# Designing a nanobody against an XRE family transcriptional regulator

The target is an XRE family transcriptional regulator from the Bacteroidota/Chlorobiota group.

Target sequence: MSKSVVKSEIELFAINKAKKLREEANLSQSELAFKLGVSNGFIGQVESIKFPSKYNLDHIDKLALIFNCSPKEFLPELPINKNSEEFLL

Starting nanobody, numbered sequentially along its chain: QVQLVESGGGLVQPGGSLRLSCAASGFTFSDYYMTWVRQAPGKGPEWIATILPDGDADYDDSTKGRFTISRDNAKNTLYLQMTSLKPEDTALYYCAKTDPYDIDGYRDEEKYRGPGTQVTVSS

This is the structural model for those sequences.
Amino acid sequence: MSKSVVKSEIELFAINKAKKLREEANLSQSELAFKLGVSNGFIGQVESIKFPSKYNLDHIDKLALIFNCSPKEFLPELPINKNSEEFLL
Amino acid sequence: QVQLVESGGGLVQPGGSLRLSCAASGFTFSDYYMTWVRQAPGKGPEWIATILPDGDADYDDSTKGRFTISRDNAKNTLYLQMTSLKPEDTALYYCAKTDPYDIDGYRDEEKYRGPGTQVTVSS
């Protein structure tokens, strides 16, 4: 089954923040994968809209350690899910 | 049992082209993501590309535009077409079975990789 991506806005927020920090640190996707302890292609898959891969909370904690920042940096200050009908029902 | 066997490597001049193949058996090839990785001596493994069952793919920036991953699900074969080869592309190239349900990226694809095929780009 072909998939264009299904990554939520909150998932993309974390992904885009981690990507910015990776690029600022001049790390390749493979180098970050090594530091995070994940498979060689995982960072590329997470950063691609073509793949469903995304960071879990354990990844976020490790990313904060790698980039010497608060894990809160990977989450928006306020909730971003504006269509909550499914969530609230 | 899963088997992956790469072929098509060799010595090639800078600017040249090669097409690598990866023959797969022991699993339902058409259900899995497939990945090419390379590793040069004294360096860590470097991800090249991953391809989905339907042929959609994404690439590491350093080889994007020069390398193309493709698959033939009827033949259980994965390909890497390499063009405009540079001495920096010299490495062992291997394919890996990538489980689409391994969403956490833990090291399952290290278990299911081929032995690799050597590509050497030299004058």

Every structure and binding outcome here is computed, and none is measured.

1. We begin with G to Y at position 105 and E to F at position 109, both in the binder's CDR3 loop. G105 makes a backbone-to-backbone hydrogen bond with target S39, and E109 rests against that serine. Is this a gain, a loss or neutral for binding? A predicted loss. The variant has no reliable placement on the target. Aromatic rings may crowd this close approach, though either mutation could be responsible.

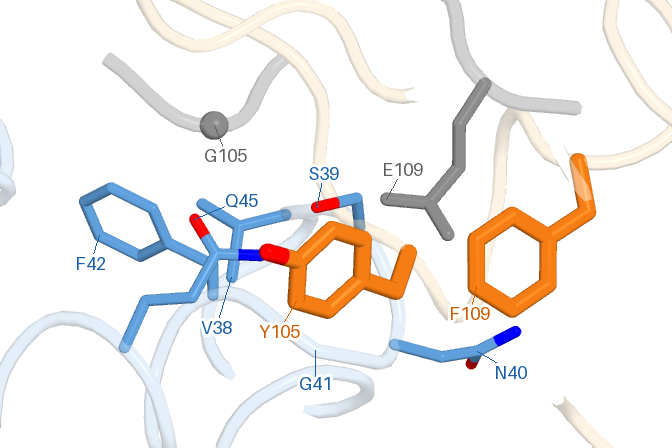
G to Y at position 105 and E to F at position 109, overlaid on the earlier pose, with old side chains gray, new ones orange and target residues, including S39 and N40, blue. Dashes in these pictures mark polar contacts in a single prediction; the description keeps to bonds found in a majority of the models.

2. Now take G to L at position 105 alone, again at the backbone bond to target S39. Keep or toss? Toss, since predicted binding worsens. No convincing complex emerges, suggesting that the site needs glycine's small size or its unusual backbone freedom.

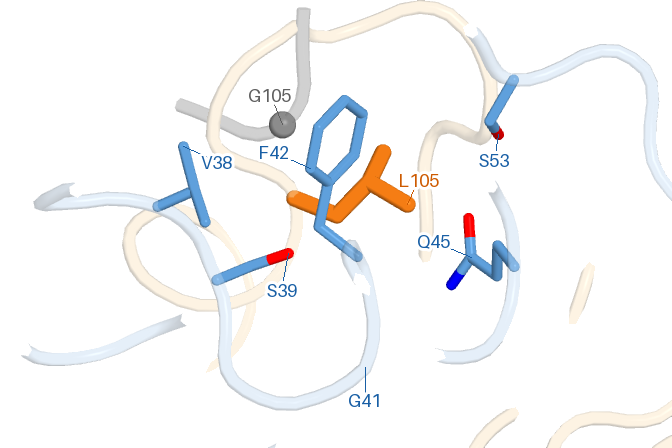
G to L at position 105, overlaid on the earlier pose near target V38, S39 and F42.

3. Binder A57, in CDR2, has a backbone hydrogen bond to target K50, while D99, in CDR3, has no lasting contact. With A to T at position 57 and D to E at position 99, is the binder stronger or weaker than the working design? Weaker, by prediction. Its placement is uncertain, so the contacts cannot tell us why.

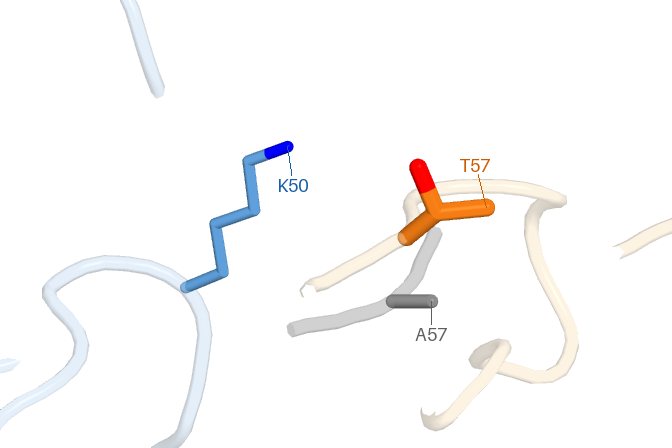
A to T at position 57, beside target K50.

4. Binder D104 and G105 make backbone hydrogen bonds to target H59 and S39, respectively. Are D to W at position 104 and G to F at position 105 likely to hurt? Yes, the pair is predicted to hurt, and no dependable pose results. Given design 2, losing the glycine may be explanation enough.

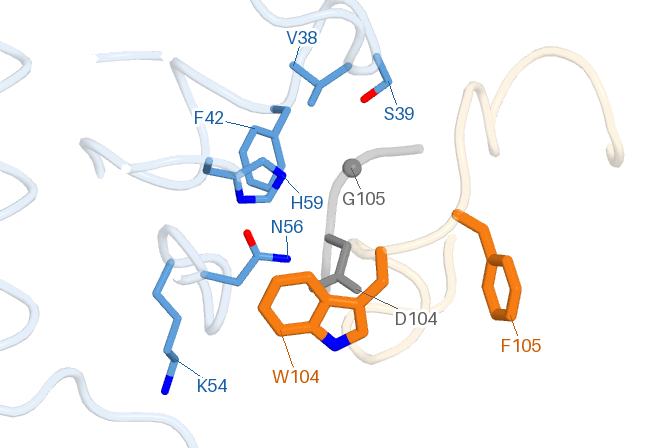
D to W at position 104 and G to F at position 105, near target S39, F42 and H59.

5. Suppose the two binder residues beside target S39 become G to R at position 105 and E to Q at position 109. Would you call the result stronger or weaker? Weaker in the model, with no clear binding arrangement. Polar replacements seem to suit this spot no more than aromatic ones do.

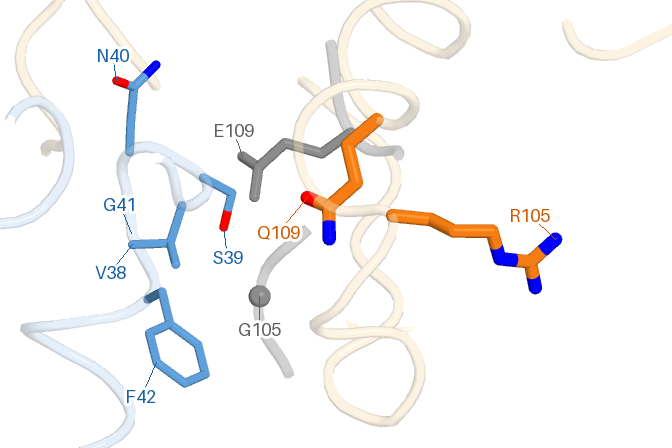
G to R at position 105 and E to Q at position 109, overlaid on the earlier pose near target S39 and N40.

6. Binder Y33 in CDR1 and L52 in CDR2 both lie against target F51. How would you class Y to H at position 33 with L to E at position 52: gain, loss or neutral? A computed loss, with the pose unresolved. A smaller polar ring and a charged carboxylate probably make poorer company for phenylalanine.

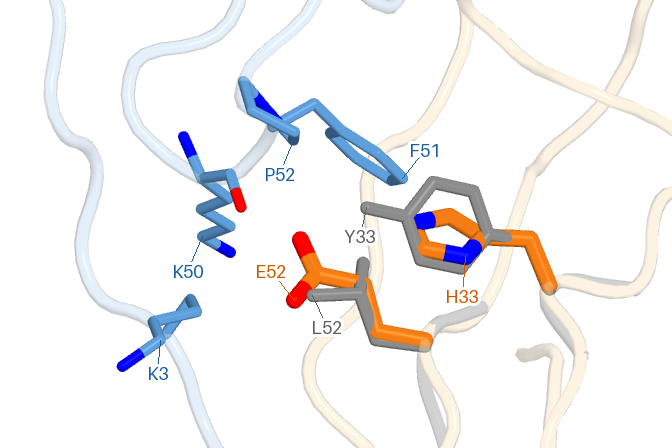
Y to H at position 33 and L to E at position 52, overlaid on the earlier pose around target F51.

7. Next come D to W at position 104 and Y to S at position 106. Binder D104 has its backbone bond to target H59, while Y106 only grazes target G37, N56, H59 and K62. Keep or toss? Either, as predicted binding is about the same, so the starting sequence remains the working design. W104 retains the bond and lies against target K54, Y55, N56 and H59, while S106 brushes S39. Binder I103 gains contact with target P52 and a backbone bond with K54, and binder D54 forms a salt bridge with target K3. Extra contacts need not add up to an advantage.

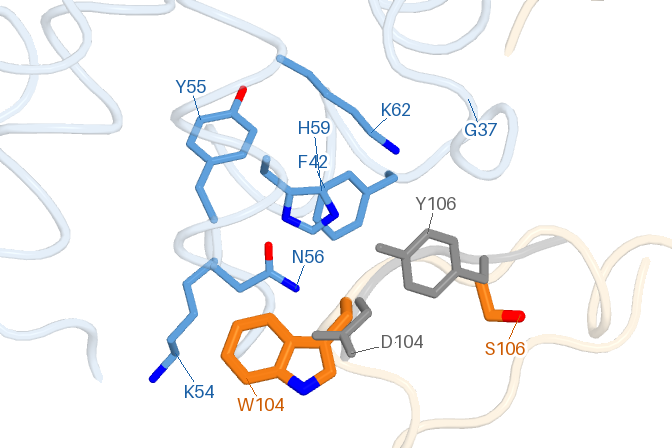
D to W at position 104 and Y to S at position 106, near target G37, K54, N56 and H59.

8. Binder D54, in CDR2, hydrogen-bonds to target S2, and G105 to target S39. Which better describes D to Y at position 54 with G to N at position 105, a stronger binder or a weaker one? A weaker one is predicted, without a trustworthy pose. Even asparagine may be too much at 105, although its effect is not isolated.

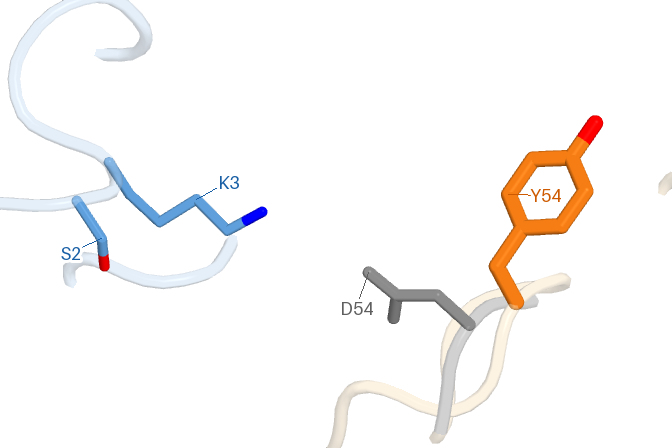
D to Y at position 54, beside target S2 and K3.

9. At those same partners of target S2 and S39, would D to P at position 54 and G to D at position 105 harm the interaction? Yes, it is expected to suffer, and the model settles on no firm complex. Proline cannot offer aspartate's hydrogen bonding, and the glycine is gone again, so either could matter.

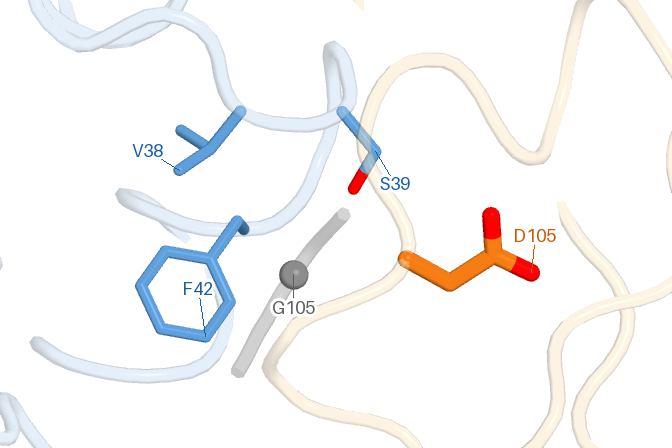
G to D at position 105, overlaid on the earlier pose near target V38, S39 and F42.

10. Binder D58, in CDR2, hydrogen-bonds to target S48 and sits against both S48 and F51. If we make D to T at position 58, is the result stronger or weaker? Far stronger, by prediction, and this becomes the working design. T58 still touches both residues but gives up the hydrogen bond. Burying a charge beside an aromatic ring is costly, so neutral threonine, with its methyl group, probably suits this patch better.

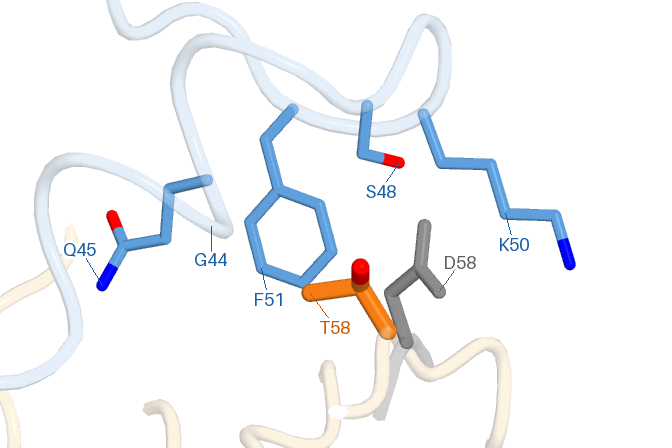
D to T at position 58, near target Q45, S48 and F51.

11. Binder D56 leans on target K50, and binder P100 just reaches target M1. Are D to I at position 56 and P to G at position 100 a gain, a loss or neutral? A large predicted loss, leaving no credible pose. Removing an acid beside lysine may cost an attraction, and exchanging proline for glycine may loosen CDR3.

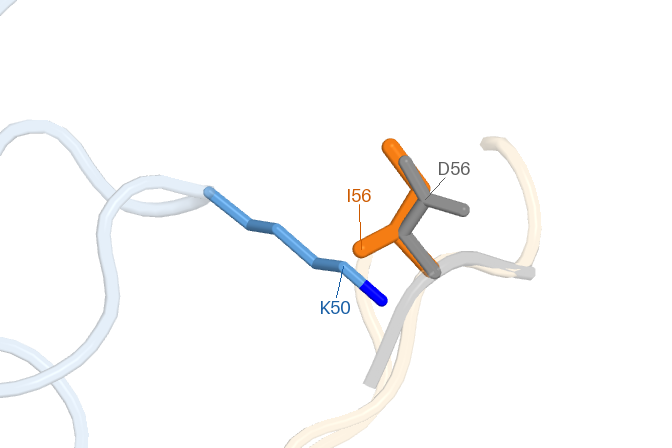
D to I at position 56, overlaid on the earlier pose beside target K50.

12. Consider Y to N at position 101, which skims target M1, with G to A at position 105, the backbone partner of target S39. Keep or toss? Toss, because modelled binding declines. N101 has no steady contact, and A105 only brushes S39, without the bond. Hydrogen bonds from binder D104 to target H59 and binder E110 to target N40 also vanish. In return, binder Y33 and T50 reach target Q45, binder E109 bonds to N40, and binder D61 is no longer near the like-charged target E23. These apparently do not compensate, and even a methyl group at 105 may disturb the loop.

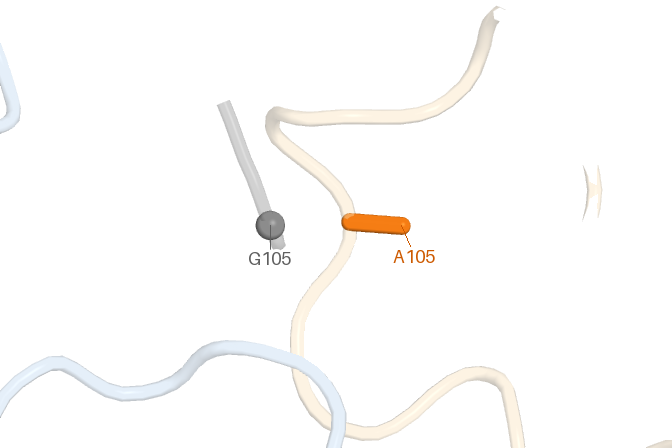
G to A at position 105, with the old binder overlaid on the new pose.

13. In CDR3, T98 lightly touches target Q45, and D104 has its backbone bond to target H59. Do T to I at position 98 and D to Y at position 104 give a stronger binder or a weaker one? A stronger one in the prediction, and both join the working design. I98 still scarcely meets Q45, while Y104 keeps the bond and settles against target K54, Y55, N56 and H59. Binder I103 gains contact with target P52 and a backbone bond with K54, and binder T50 meets Q45, though binder E110 loses its bond to target N40. Aromatic packing may help, but design 7 shows similar contacts without a benefit, so tyrosine cannot take sole credit.

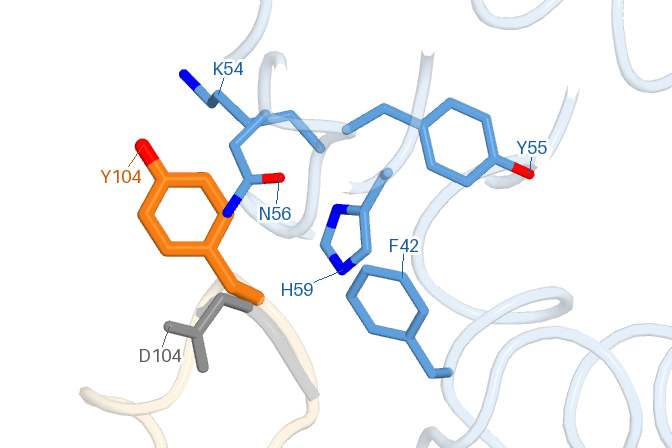
D to Y at position 104, near target K54, Y55, N56 and H59.

14. Binder I103 now touches target P52 and bonds with K54, while E109 contacts target S39 and N40, hydrogen-bonding to the latter's backbone and side chain. Are I to S at position 103 and E to D at position 109 likely to hurt? No, they are predicted to help, and the working design takes both. S103 only grazes target F42, K54, N56 and H59, whereas D109 preserves the glutamate's contacts. Binder R107 comes to rest on target G37 and V38, and Y104 loses its packing against K54, N56 and H59. Perhaps the loop reseats more comfortably, with a shorter acid holding N40.

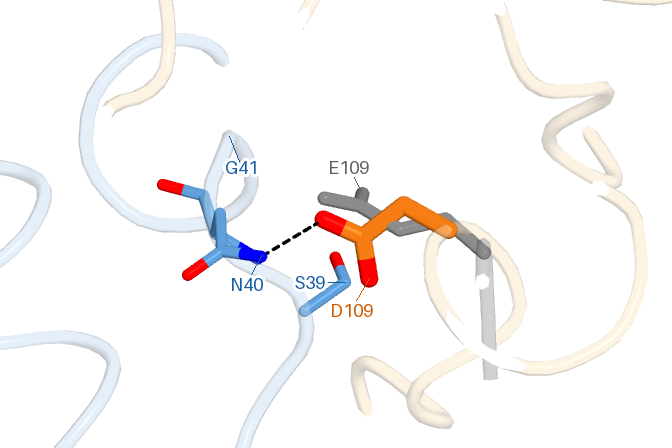
E to D at position 109, beside target S39, N40 and G41.

15. Binder T50 lies against target Q45 and F51, and binder R107 against target G37 and V38. Would you call T to K at position 50 with R to T at position 107 stronger or weaker? Much weaker, as computed, with no well-defined complex. A long, charged lysine may fit badly beside F51, and threonine may lack the arginine's reach.

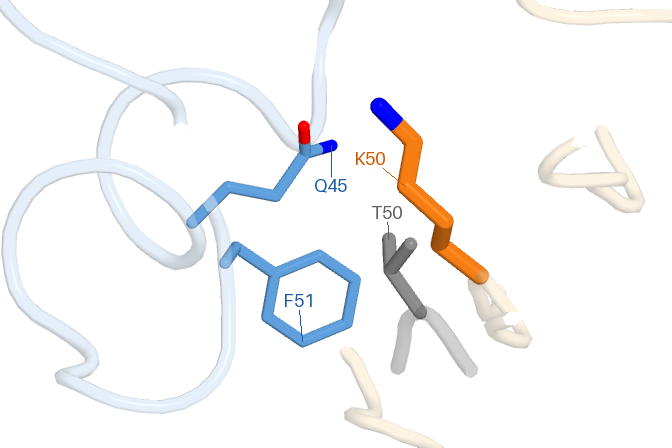
T to K at position 50, near target Q45 and F51.

16. Binder A57 has its backbone bond to target K50, and D109 holds target S39 and N40. Are A to T at position 57 and D to E at position 109 a gain, a loss or neutral? A large predicted loss, so the working design stands. T57 loses the bond and only skims target K50 and F51, while E109 keeps the same contacts. Binder R107 leaves target G37 and V38, although T50 gains a bond to target Q45 and Y104 regains packing on N56 and H59. Threonine at 57 also appears in design 3, which makes it suspect, but the longer acid may share the blame.

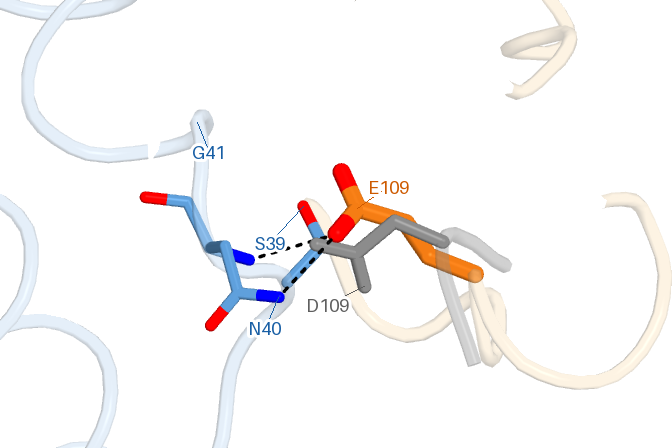
D to E at position 109, beside target S39, N40 and G41.

The best design overall combines D to T at position 58, T to I at position 98, I to S at position 103, D to Y at position 104 and E to D at position 109. It is predicted to bind far better than the start.

Final sequence: QVQLVESGGGLVQPGGSLRLSCAASGFTFSDYYMTWVRQAPGKGPEWIATILPDGDATYDDSTKGRFTISRDNAKNTLYLQMTSLKPEDTALYYCAKIDPYDSYGYRDDEKYRGPGTQVTVSS

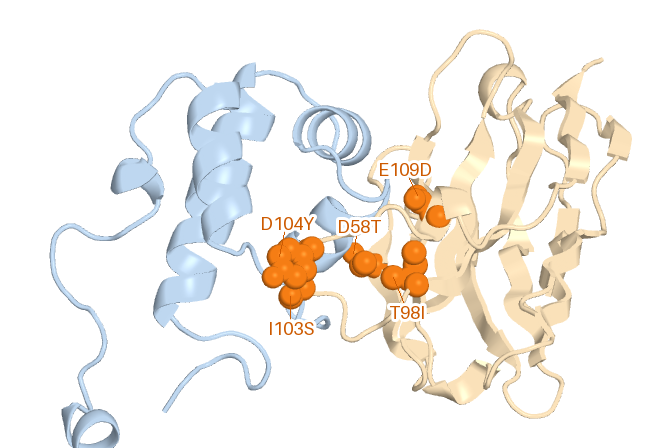
The final complex, with the target pale blue, the binder pale orange and side chains that differ from the start as orange spheres.

So what does this target want? Around its F51, the predictions favor uncharged binder side chains: Y33, T50, L52 and especially T58, the only improvement traced to a single mutation. Beside target K50, they favor acidic D56 and small A57. Around target S39 and N40, they favor glycine at 105, a short acid at 109 and the framework's aromatic W47, which is never varied, with the long R107 reaching target G37 and V38. Binder position 104 supplies a backbone bond to target H59 and accepts an aromatic ring. The predictions argue against replacing G105 and, less directly, against putting charge beside target F51 or disturbing the binder residues next to K50.